An acidic, loop-rich surface poses a problem of compensation: carboxylates and backbone groups that give up water need polar partners in return, while the nonpolar side chains among them need cover. The site on this Gordonia glycosidase presented that problem to an antibody Fv. All structures and binding outcomes here were computed with a model, and none was measured.

Target sequence: MTTTMRTRFVEDLAPGDRFSVDGLRAVVRSAVPDETGDNLIISLVNSSDERDVITLSLGTKVEIL

Starting Fv: VH: EVQLVESGGGLVQPGGSLRLSCAASGFSSNIPNTHWVRQAPGKGLEWVGALNSNGDLHYNSNLKSRFTISRDTSKNTVYLQMNSLRAEDTAVYYCARAYPLNPVRQRLYWGQGTLVTVSS VL: DIQMTQSPSSLSASVGDRVTITCRASESIRLRLSWYQQKPGKAPKLLIYNANTLASGVPSRFSGSGSGTDFTLTISSLQPEDFATYYCKQVRRGIYTFGQGTKVEIK

Co-folded model of the target and the binder:
């Protein structure tokens, strides 16, 4: 069920933050820029779809859970 | 191998409009993050804006009222529409695209640039 | 919004010299700072990203340091091919800003 959404730019995520993006729910382990400086490589804990790392463009907004 | 080619540059009068293109070789079902960066003669680099693969747009705040970025995925092309052009918009315009090397790493590829001259 | 100020605007140095270029952000950008090299007539080349990580294929004489607002690019032993203009770049919330550039001239 949708509640009032809180969003945050992906680059403002901190370790331990719980978030959702494109149906994925997870907790941040770490977030580092890639070689382009254009994306974040985000290591995950408790990912809802079993991925342990994702890449999101800087400037992407994610939902805070 | 990725090759990016900017085109559409040329001479235009102040107040005019021009559309630049950034095309990549090959076909793609999804255009990766694409940036426009310009450099006036003898001056430094200035970021113009970006269109991310998810469709998000970001602009240099000083240019956003006059410049629009769009894409045509069927042509593997990203456009920069420039309106109300001024002399200070004279620059070489580069495009750059962030192509994946693997699922978590990307590499930025640059075109060779196209010259836009705004003069009477 | 974020302003990037490089210094110096230019410098002259001899082959073998240690060269230091600084970049200051108007607000904290954590480690989201890249350094680029540009030679005349060429597109920029990435040297350093995430403030201190060397890009693939870049010689180890290049290094970066700093966090928050103050950042430094160091060339430990300047080579003839390092004659170029160097730019810092930041990204925050999808908005990018370049510094004004530092021209390195070989004596």
């Amino acid at each position: 069920m949708t509640t009032t959404m809180r969003t945050r730019f992906v680059e403002d995520l901190a370790p331990g933050d719980r978030f959702s993006v494109d149906g994925l729910r997870a907790v941040v382990r770490s977030a580092v820029p890639d070689e382009t400086g254009d994306n974040l490589i985000i290591s995950l804990v408790n990912s809802s779809d079993e991925r342990d790392v994702i890449t999101l463009s800087l400037g992407t907004k994610v939902e805070i859970l | 191998e990725v090759q990016l080619v900017e085109s559409g540059g040329g001479l235009v009068q102040p107040g005019g409009s021009l559309r630049l293109s950034c095309a990549a070789s090959g076909f793609s079902s999804n255009i990766p993050n694409t940036h426009w960066v310009r450099q006036a003669p003898g001056k430094g680099l200035e970021w113009v804006g970006a269109l991310n693969s998810n469709g998000d747009l970001h602009y240099n705040s000083n240019l956003k009222s006059r410049f629009t970025i769009s894409r045509d995925t069927s042509k593997n092309t990203v456009y920069l529409q420039m309106n109300s052009l001024r002399a200070e918009d004279t620059a070489v315009y580069y495009c750059a695209r962030a192509y994946p090397l693997n699922p978590v790493r990307q590499r930025l590829y640059w075109g060779q640039g196209t010259l836009v001259t705004v003069s009477s | 919004d974020i302003q990037m100020t490089q210094s110096p605007s230019s410098l002259s140095a001899s082959v073998g010299d240690r060269v230091t270029i600084t970049c200051r952000a108007s607000e904290s950008i954590r480690l989201r700072l890249s350094w680029y090299q540009q030679k005349p007539g060429k597109a920029p080349k990435l040297l350093i990203y995430n403030a201190n990580t060397l890009a693939s294929g870049v010689p180890s004489r290049f290094s970066g340091s700093g966090s928050g607002t103050d950042f430094t690019l160091t060339i430990s032993s300047l080579q003839p091919e390092d004659f170029a203009t160097y730019y810092c770049k930041q990204v925050r919330r999808g908005i990018y800003t370049f510094g004004q550039g530092t021209k390195v001239e070989i004596k």

Numbering runs sequentially along each chain. Antibody residues are marked heavy or light, and unmarked residues belong to the target. Each variant was built on, and compared with, the template, meaning the best design up to that point.

At the outset, heavy CDR-H1 and CDR-H3 met the Asp34–Asn39 stretch, light CDR-L2 and nearby framework lay against Pro33–Glu35, and light-chain arginines reached Glu11 and Asp12.

## Variant 1: heavy 52

Heavy Asn52Tyr, in CDR-H2, scored level with the template. The asparagine had only grazed Ser57 and Leu58, whereas the tyrosine rested against both and hydrogen-bonded to the Leu58 backbone. Heavy Asn33 lost its bond to Asn39, perhaps offsetting the gain. The template was retained.

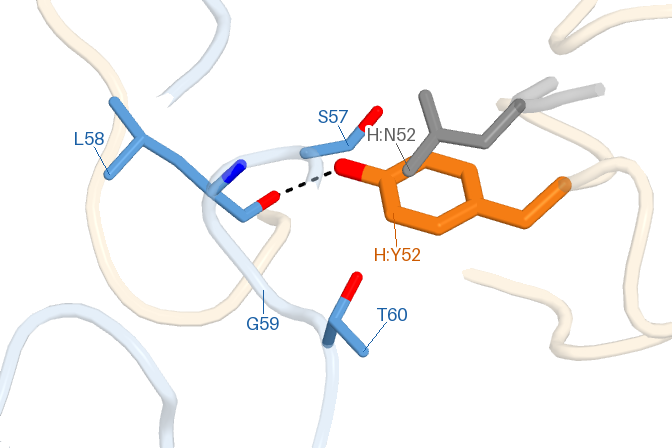
Heavy Asn52Tyr beside target Ser57, Leu58, Gly59 and Thr60, with the old side chain gray, the new one orange and target residues blue. Throughout, dashed lines are the polar contacts of just the one model drawn; the discussion ignores those that don't recur across predictions.

## Variant 2: light 93

Light Arg93Tyr, in CDR-L3, left predicted binding about the same and was not adopted. Contact with Phe9 and a backbone hydrogen bond to Glu11 survived. The salt bridge to Asp12 became a hydrogen bond, and the ring's added contact with Glu11 and Asp12 may have compensated for the missing charge.

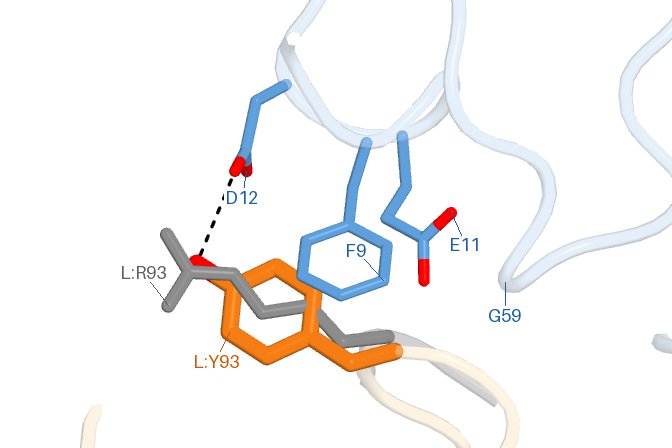
Light Arg93Tyr with target Phe9, Glu11 and Asp12.

## Variant 3: light 92

Light Arg92Ser, in CDR-L3, was predicted to bind worse and was dropped. The arginine had hardly reached Glu11, yet without it the complex could not be placed reliably. Its charge may have complemented the acidic patch at a distance.

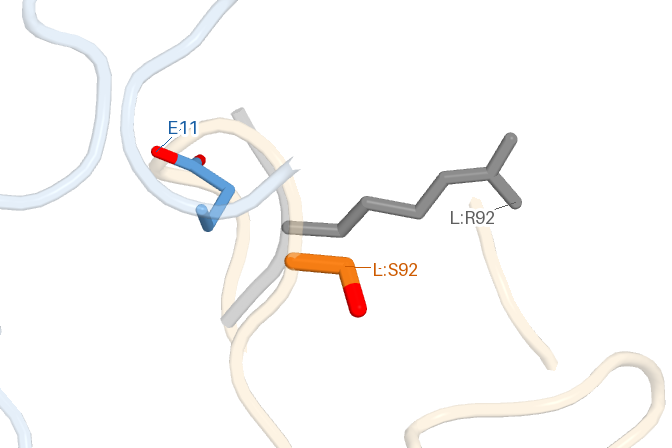
Light Arg92Ser near target Glu11.

## Variant 4: heavy 106

Heavy Gln106Ser, in CDR-H3, scored above the template and replaced it. Glutamine had hydrogen-bonded to Asn39; serine kept that bond and also engaged Asp34, although heavy Leu108 lost touch with Thr36. A short hydroxyl side chain, with little flexibility to surrender, probably suited this polar loop.

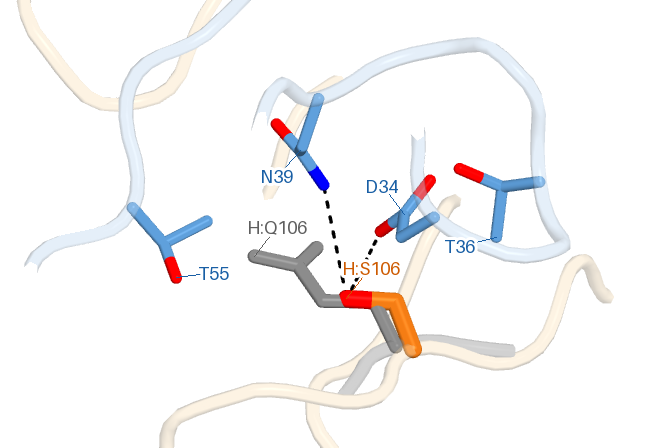
Heavy Gln106Ser among target Asp34, Thr36 and Asn39.

## Variant 5: heavy 56

Heavy Asp56Asn, in CDR-H2, was computed to be neutral and was not kept. Both side chains merely brushed Gly59 and Thr60, suggesting that charge mattered little here. A new hydrogen bond from heavy Asn54 to Thr60 brought no evident benefit.

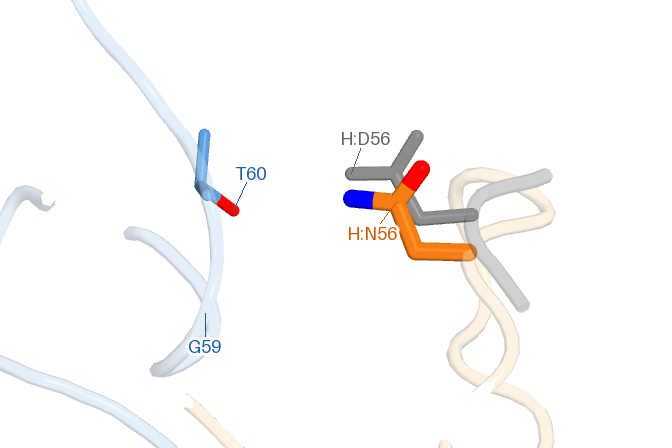
Heavy Asp56Asn near target Gly59 and Thr60.

## Variant 6: heavy 52, light 49 and 56

Heavy Asn52Met, light Tyr49Lys and light Ser56Ala together scored far below the template, which stood. No dependable binding geometry emerged. Heavy Asn52 had been peripheral, but framework light Tyr49 had covered Asp34 and Glu35, and the light Ser56 backbone had bonded to Glu35. Losing the ring was a plausible cause, though no mutation was tested alone.

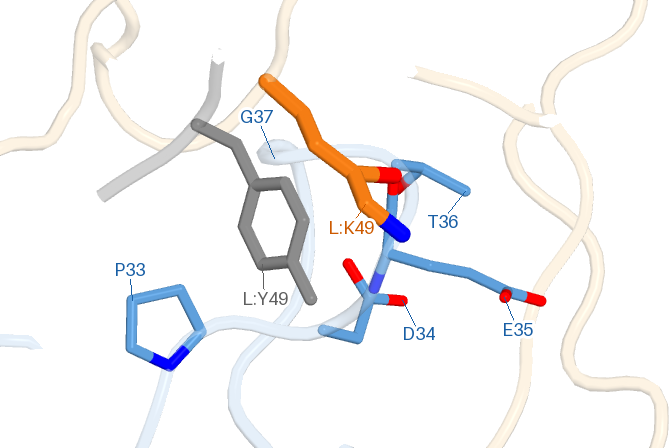
Light Tyr49Lys beside the target stretch from Pro33 to Gly37.

## Variant 7: light 93

Light Arg93Tyr, now alongside heavy Ser106, again made no clear difference to predicted binding. As before, ring contacts and a hydrogen bond to Asp12 took the place of the salt bridge. The arginine stayed.

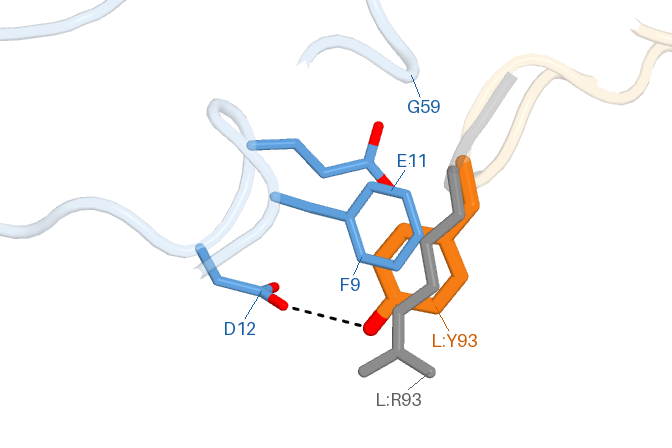
Light Arg93Tyr against target Phe9, Glu11 and Asp12.

## Variant 8: heavy 52, 53 and 104

The combination of heavy Asn52Tyr, Ser53Asp and Val104Tyr was predicted to bind better and became the template. Heavy Tyr52 lay against Asp38 and Ser57, where asparagine had made little contact, while heavy position 53 had no consistent partner before or after. In CDR-H3, heavy Tyr104 covered Ile41 and Val53 as valine had, offering a broader face to these nonpolar strand residues.

Nearby, heavy Arg105 gained contact with Asp34 and Ile41, and heavy Asn33 traded bonds to Asn39 and Ser57 for one to Asp38. Heavy Asn52Tyr alone had been neutral on the starting design, but the credit here could not be apportioned.

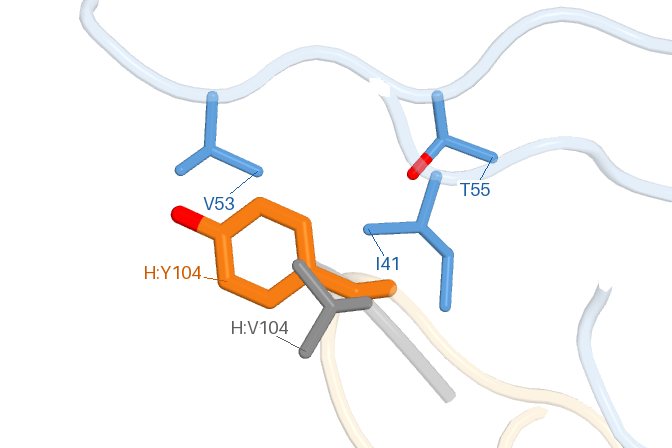
Heavy Val104Tyr with target Ile41, Val53 and Thr55.

## Variant 9: heavy 99

Heavy Tyr99Gly, in CDR-H3, was computed to be strongly unfavorable and was discarded. The tyrosine had no persistent target contact, but its removal left the binding mode uncertain. It may have braced the loop, which glycine would make more flexible.

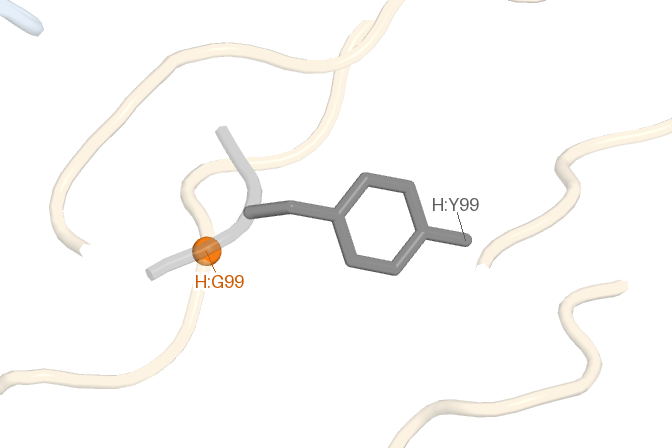
Heavy Tyr99Gly, with no target residue close enough to be shown.

## Variant 10: heavy 31

With heavy Ile31Ser, in CDR-H1, the design was predicted to bind far worse, and the isoleucine stayed. Neither residue engaged the target steadily. Heavy Asp53 gained a bond to Ser57, but heavy Asn33 and Tyr52 let go of Asp38, and heavy Arg105 of Asp34. The nonpolar side chain possibly supported the loop from within.

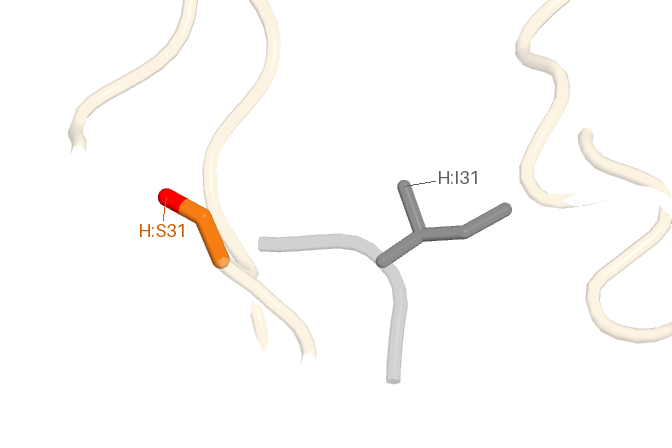
Heavy Ile31Ser, with the old binder overlaid on the new pose and no target residue in range.

## Variant 11: light 53

Light Thr53Ser, in CDR-L2, scored below the template and was set aside. This position also lacked a steady partner with either residue. The same heavy-chain contacts with Asp38 and Asp34 disappeared, while heavy Arg105 gained a salt bridge to Glu35 and the heavy Pro103 backbone bonded to Thr55. The contacts did not explain why one methyl group mattered.

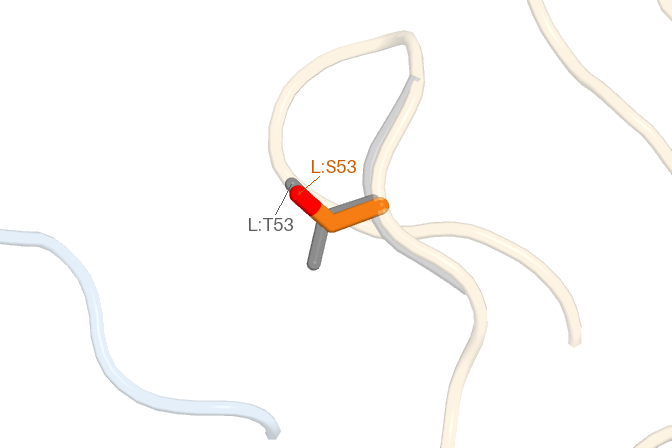
Light Thr53Ser, with the old binder superposed on the new pose and no target residue near enough to draw.

## Variant 12: heavy 52

Heavy Tyr52His was computed to be unfavorable and was not retained. The smaller ring touched Gly59 instead of Asp38 and Ser57, and the antibody settled differently. Heavy Ala98 gained contacts with Asp38 and Asn39, but heavy Asn33 and His35 lost their bonds to Asp38. Tyrosine apparently fitted this template better.

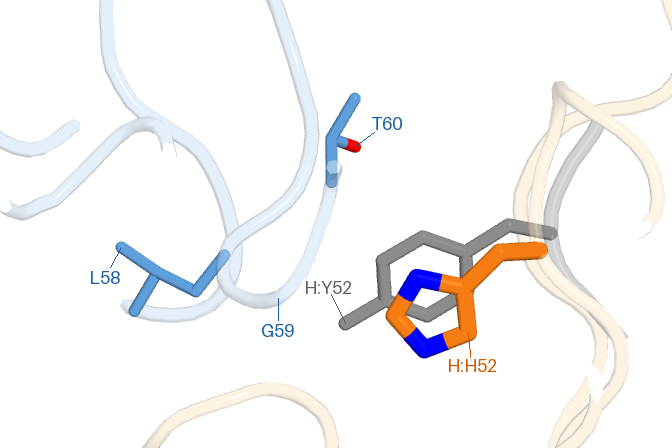
Heavy Tyr52His near target Leu58, Gly59 and Thr60, with the old binder laid over the new pose.

## Variant 13: heavy 34

Heavy Thr34Ala, in CDR-H1, was predicted to bind better and was carried forward. Neither side chain held the target, but the antibody repositioned: heavy Tyr52 moved from Asp38 onto Leu58 and Gly59, and heavy Asn33 came against Ser57. Heavy Asn33 and His35 again lost their bonds to Asp38, so that loss alone was unlikely to explain the earlier setbacks. The smaller residue may have allowed a closer fit along the Ser57–Gly59 segment.

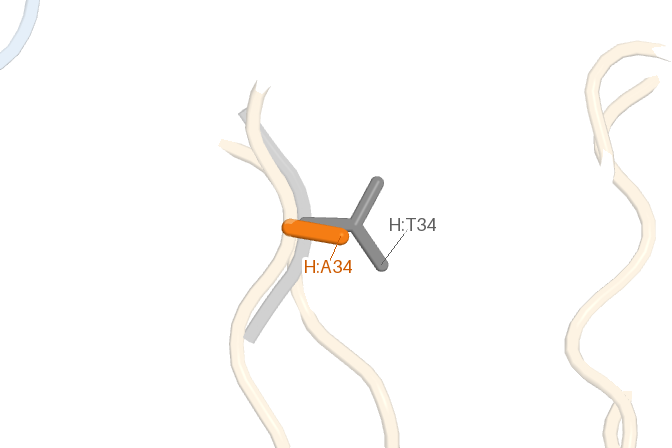
Heavy Thr34Ala, with the old binder overlaid on the new pose and no target residue within drawing distance.

## Variant 14: light 93

On this template, light Arg93Tyr scored far below its parent and was rejected. The arginine, now without its salt bridge, still met Phe9 and Glu11, and tyrosine made the same contacts as in earlier variants. However, heavy Asn33 lost Ser57, heavy Tyr52 lost Leu58, and the heavy Ala98 backbone lost Asn39. A previously tolerated ring seemed to conflict with the new orientation.

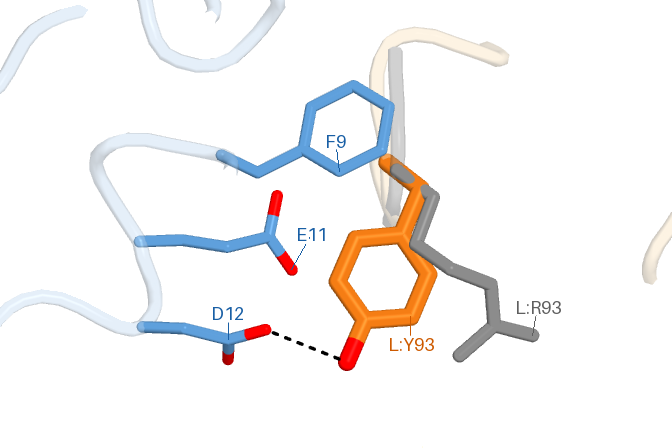
Light Arg93Tyr beside target Phe9, Glu11 and Asp12.

## Variant 15: light 89

Light Lys89Tyr, in CDR-L3, was predicted to bind much worse, so the lysine remained. Its salt bridge to Asp38 was reduced to a hydrogen bond, and heavy Asp56 lost the Lys61 backbone. With its heavy-chain hydrogen bonds gone, Asp38 probably depended on that countercharge.

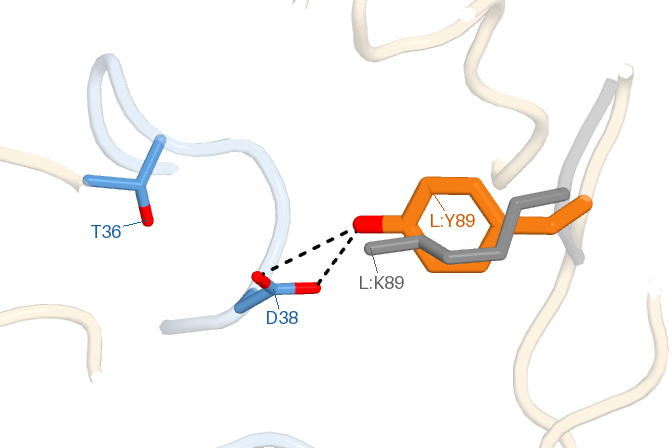
Light Lys89Tyr with target Thr36 and Asp38.

## Variant 16: heavy 53 and 104, light 49

Heavy Asp53Pro, heavy Tyr104Gly and light Tyr49Phe were jointly computed to be highly unfavorable, leaving the template unchanged. No credible arrangement of the complex was found. Heavy Asp53 had by now been bonding to Ser57 through both side chain and backbone, which proline could not reproduce. Glycine removed the cover over Ile41 and Val53, and phenylalanine removed a hydroxyl beside Asp34, Glu35 and Gly37. Their separate costs remained unknown.

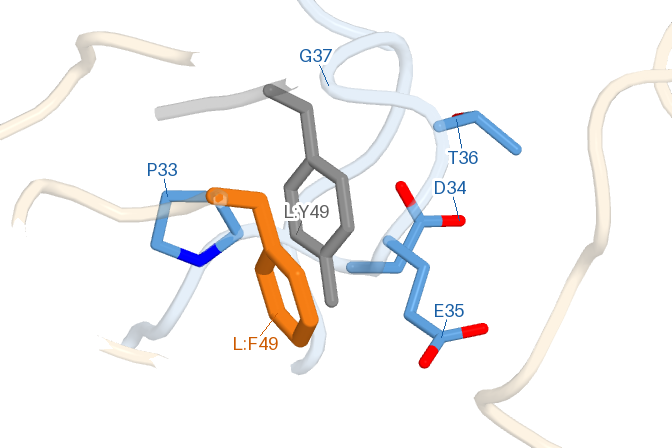
Light Tyr49Phe alongside target residues Pro33 to Gly37.

## Variant 17: heavy 53, light 32 and 49

Heavy Asp53Glu, light Arg32Ile and light Tyr49His together scored below the template and were not adopted. The longer glutamate still touched Leu56 but lost the Ser57 bonds. In CDR-L1, isoleucine preserved contact with Leu58 while removing a positive charge. Histidine stayed against Glu35 and Gly37 and bonded to the backbone of Asp34 and Glu35. These and other new bonds, including a salt bridge from light Arg92 to Asp12, apparently did not compensate, though no single mutation could be blamed.

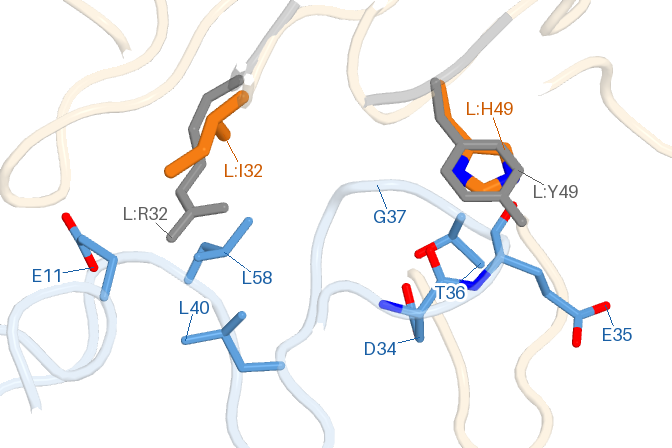
Light Tyr49His and Arg32Ile with target Glu11, Asp34, Glu35, Gly37 and Leu58.

## What the site favored

The best design was variant 13, carrying heavy Thr34Ala, Asn52Tyr, Ser53Asp, Val104Tyr and Gln106Ser. It was predicted to bind far better than the starting Fv, with moderate confidence in the modelled interface.

Final Fv: VH: EVQLVESGGGLVQPGGSLRLSCAASGFSSNIPNAHWVRQAPGKGLEWVGALYDNGDLHYNSNLKSRFTISRDTSKNTVYLQMNSLRAEDTAVYYCARAYPLNPYRSRLYWGQGTLVTVSS VL: DIQMTQSPSSLSASVGDRVTITCRASESIRLRLSWYQQKPGKAPKLLIYNANTLASGVPSRFSGSGSGTDFTLTISSLQPEDFATYYCKQVRRGIYTFGQGTKVEIK

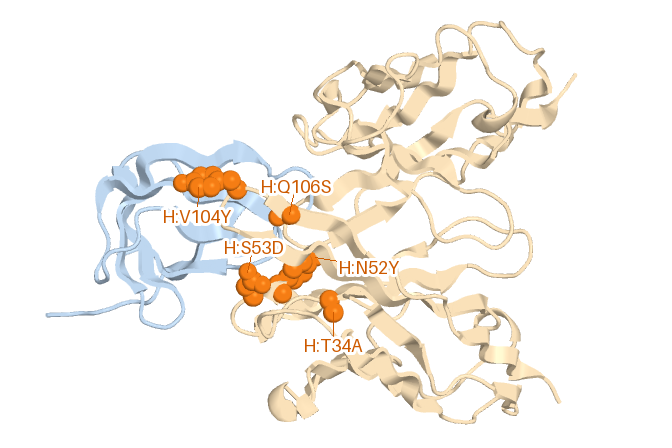
The final complex, with the target pale blue, the antibody pale orange and side chains changed from the start as orange spheres.

At the acidic loop, the predictions favored a small hydroxyl at heavy 106 for Asp34 and a cation at light 89 for Asp38, accompanied by heavy Arg105 at Glu35 and light Tyr96 at Asp38. They also favored keeping arginine at light 92 and 93, near Glu11 and Asp12.

The preferred design placed tyrosines at heavy 52 over Leu58 and Gly59, heavy 104 over Ile41 and Val53, and light 49 along the acidic loop, with a short carboxylate at heavy 53 for Ser57. Support for the last three positions came from contacts and combined mutations only.

Away from direct contact, the predictions favored alanine at heavy 34 and argued against trimming heavy Ile31, heavy Tyr99 or light Thr53. They also cautioned against exchanging the CDR-L3 cations for neutral residues, and against assuming that a mutation tolerated in one orientation would be tolerated in another.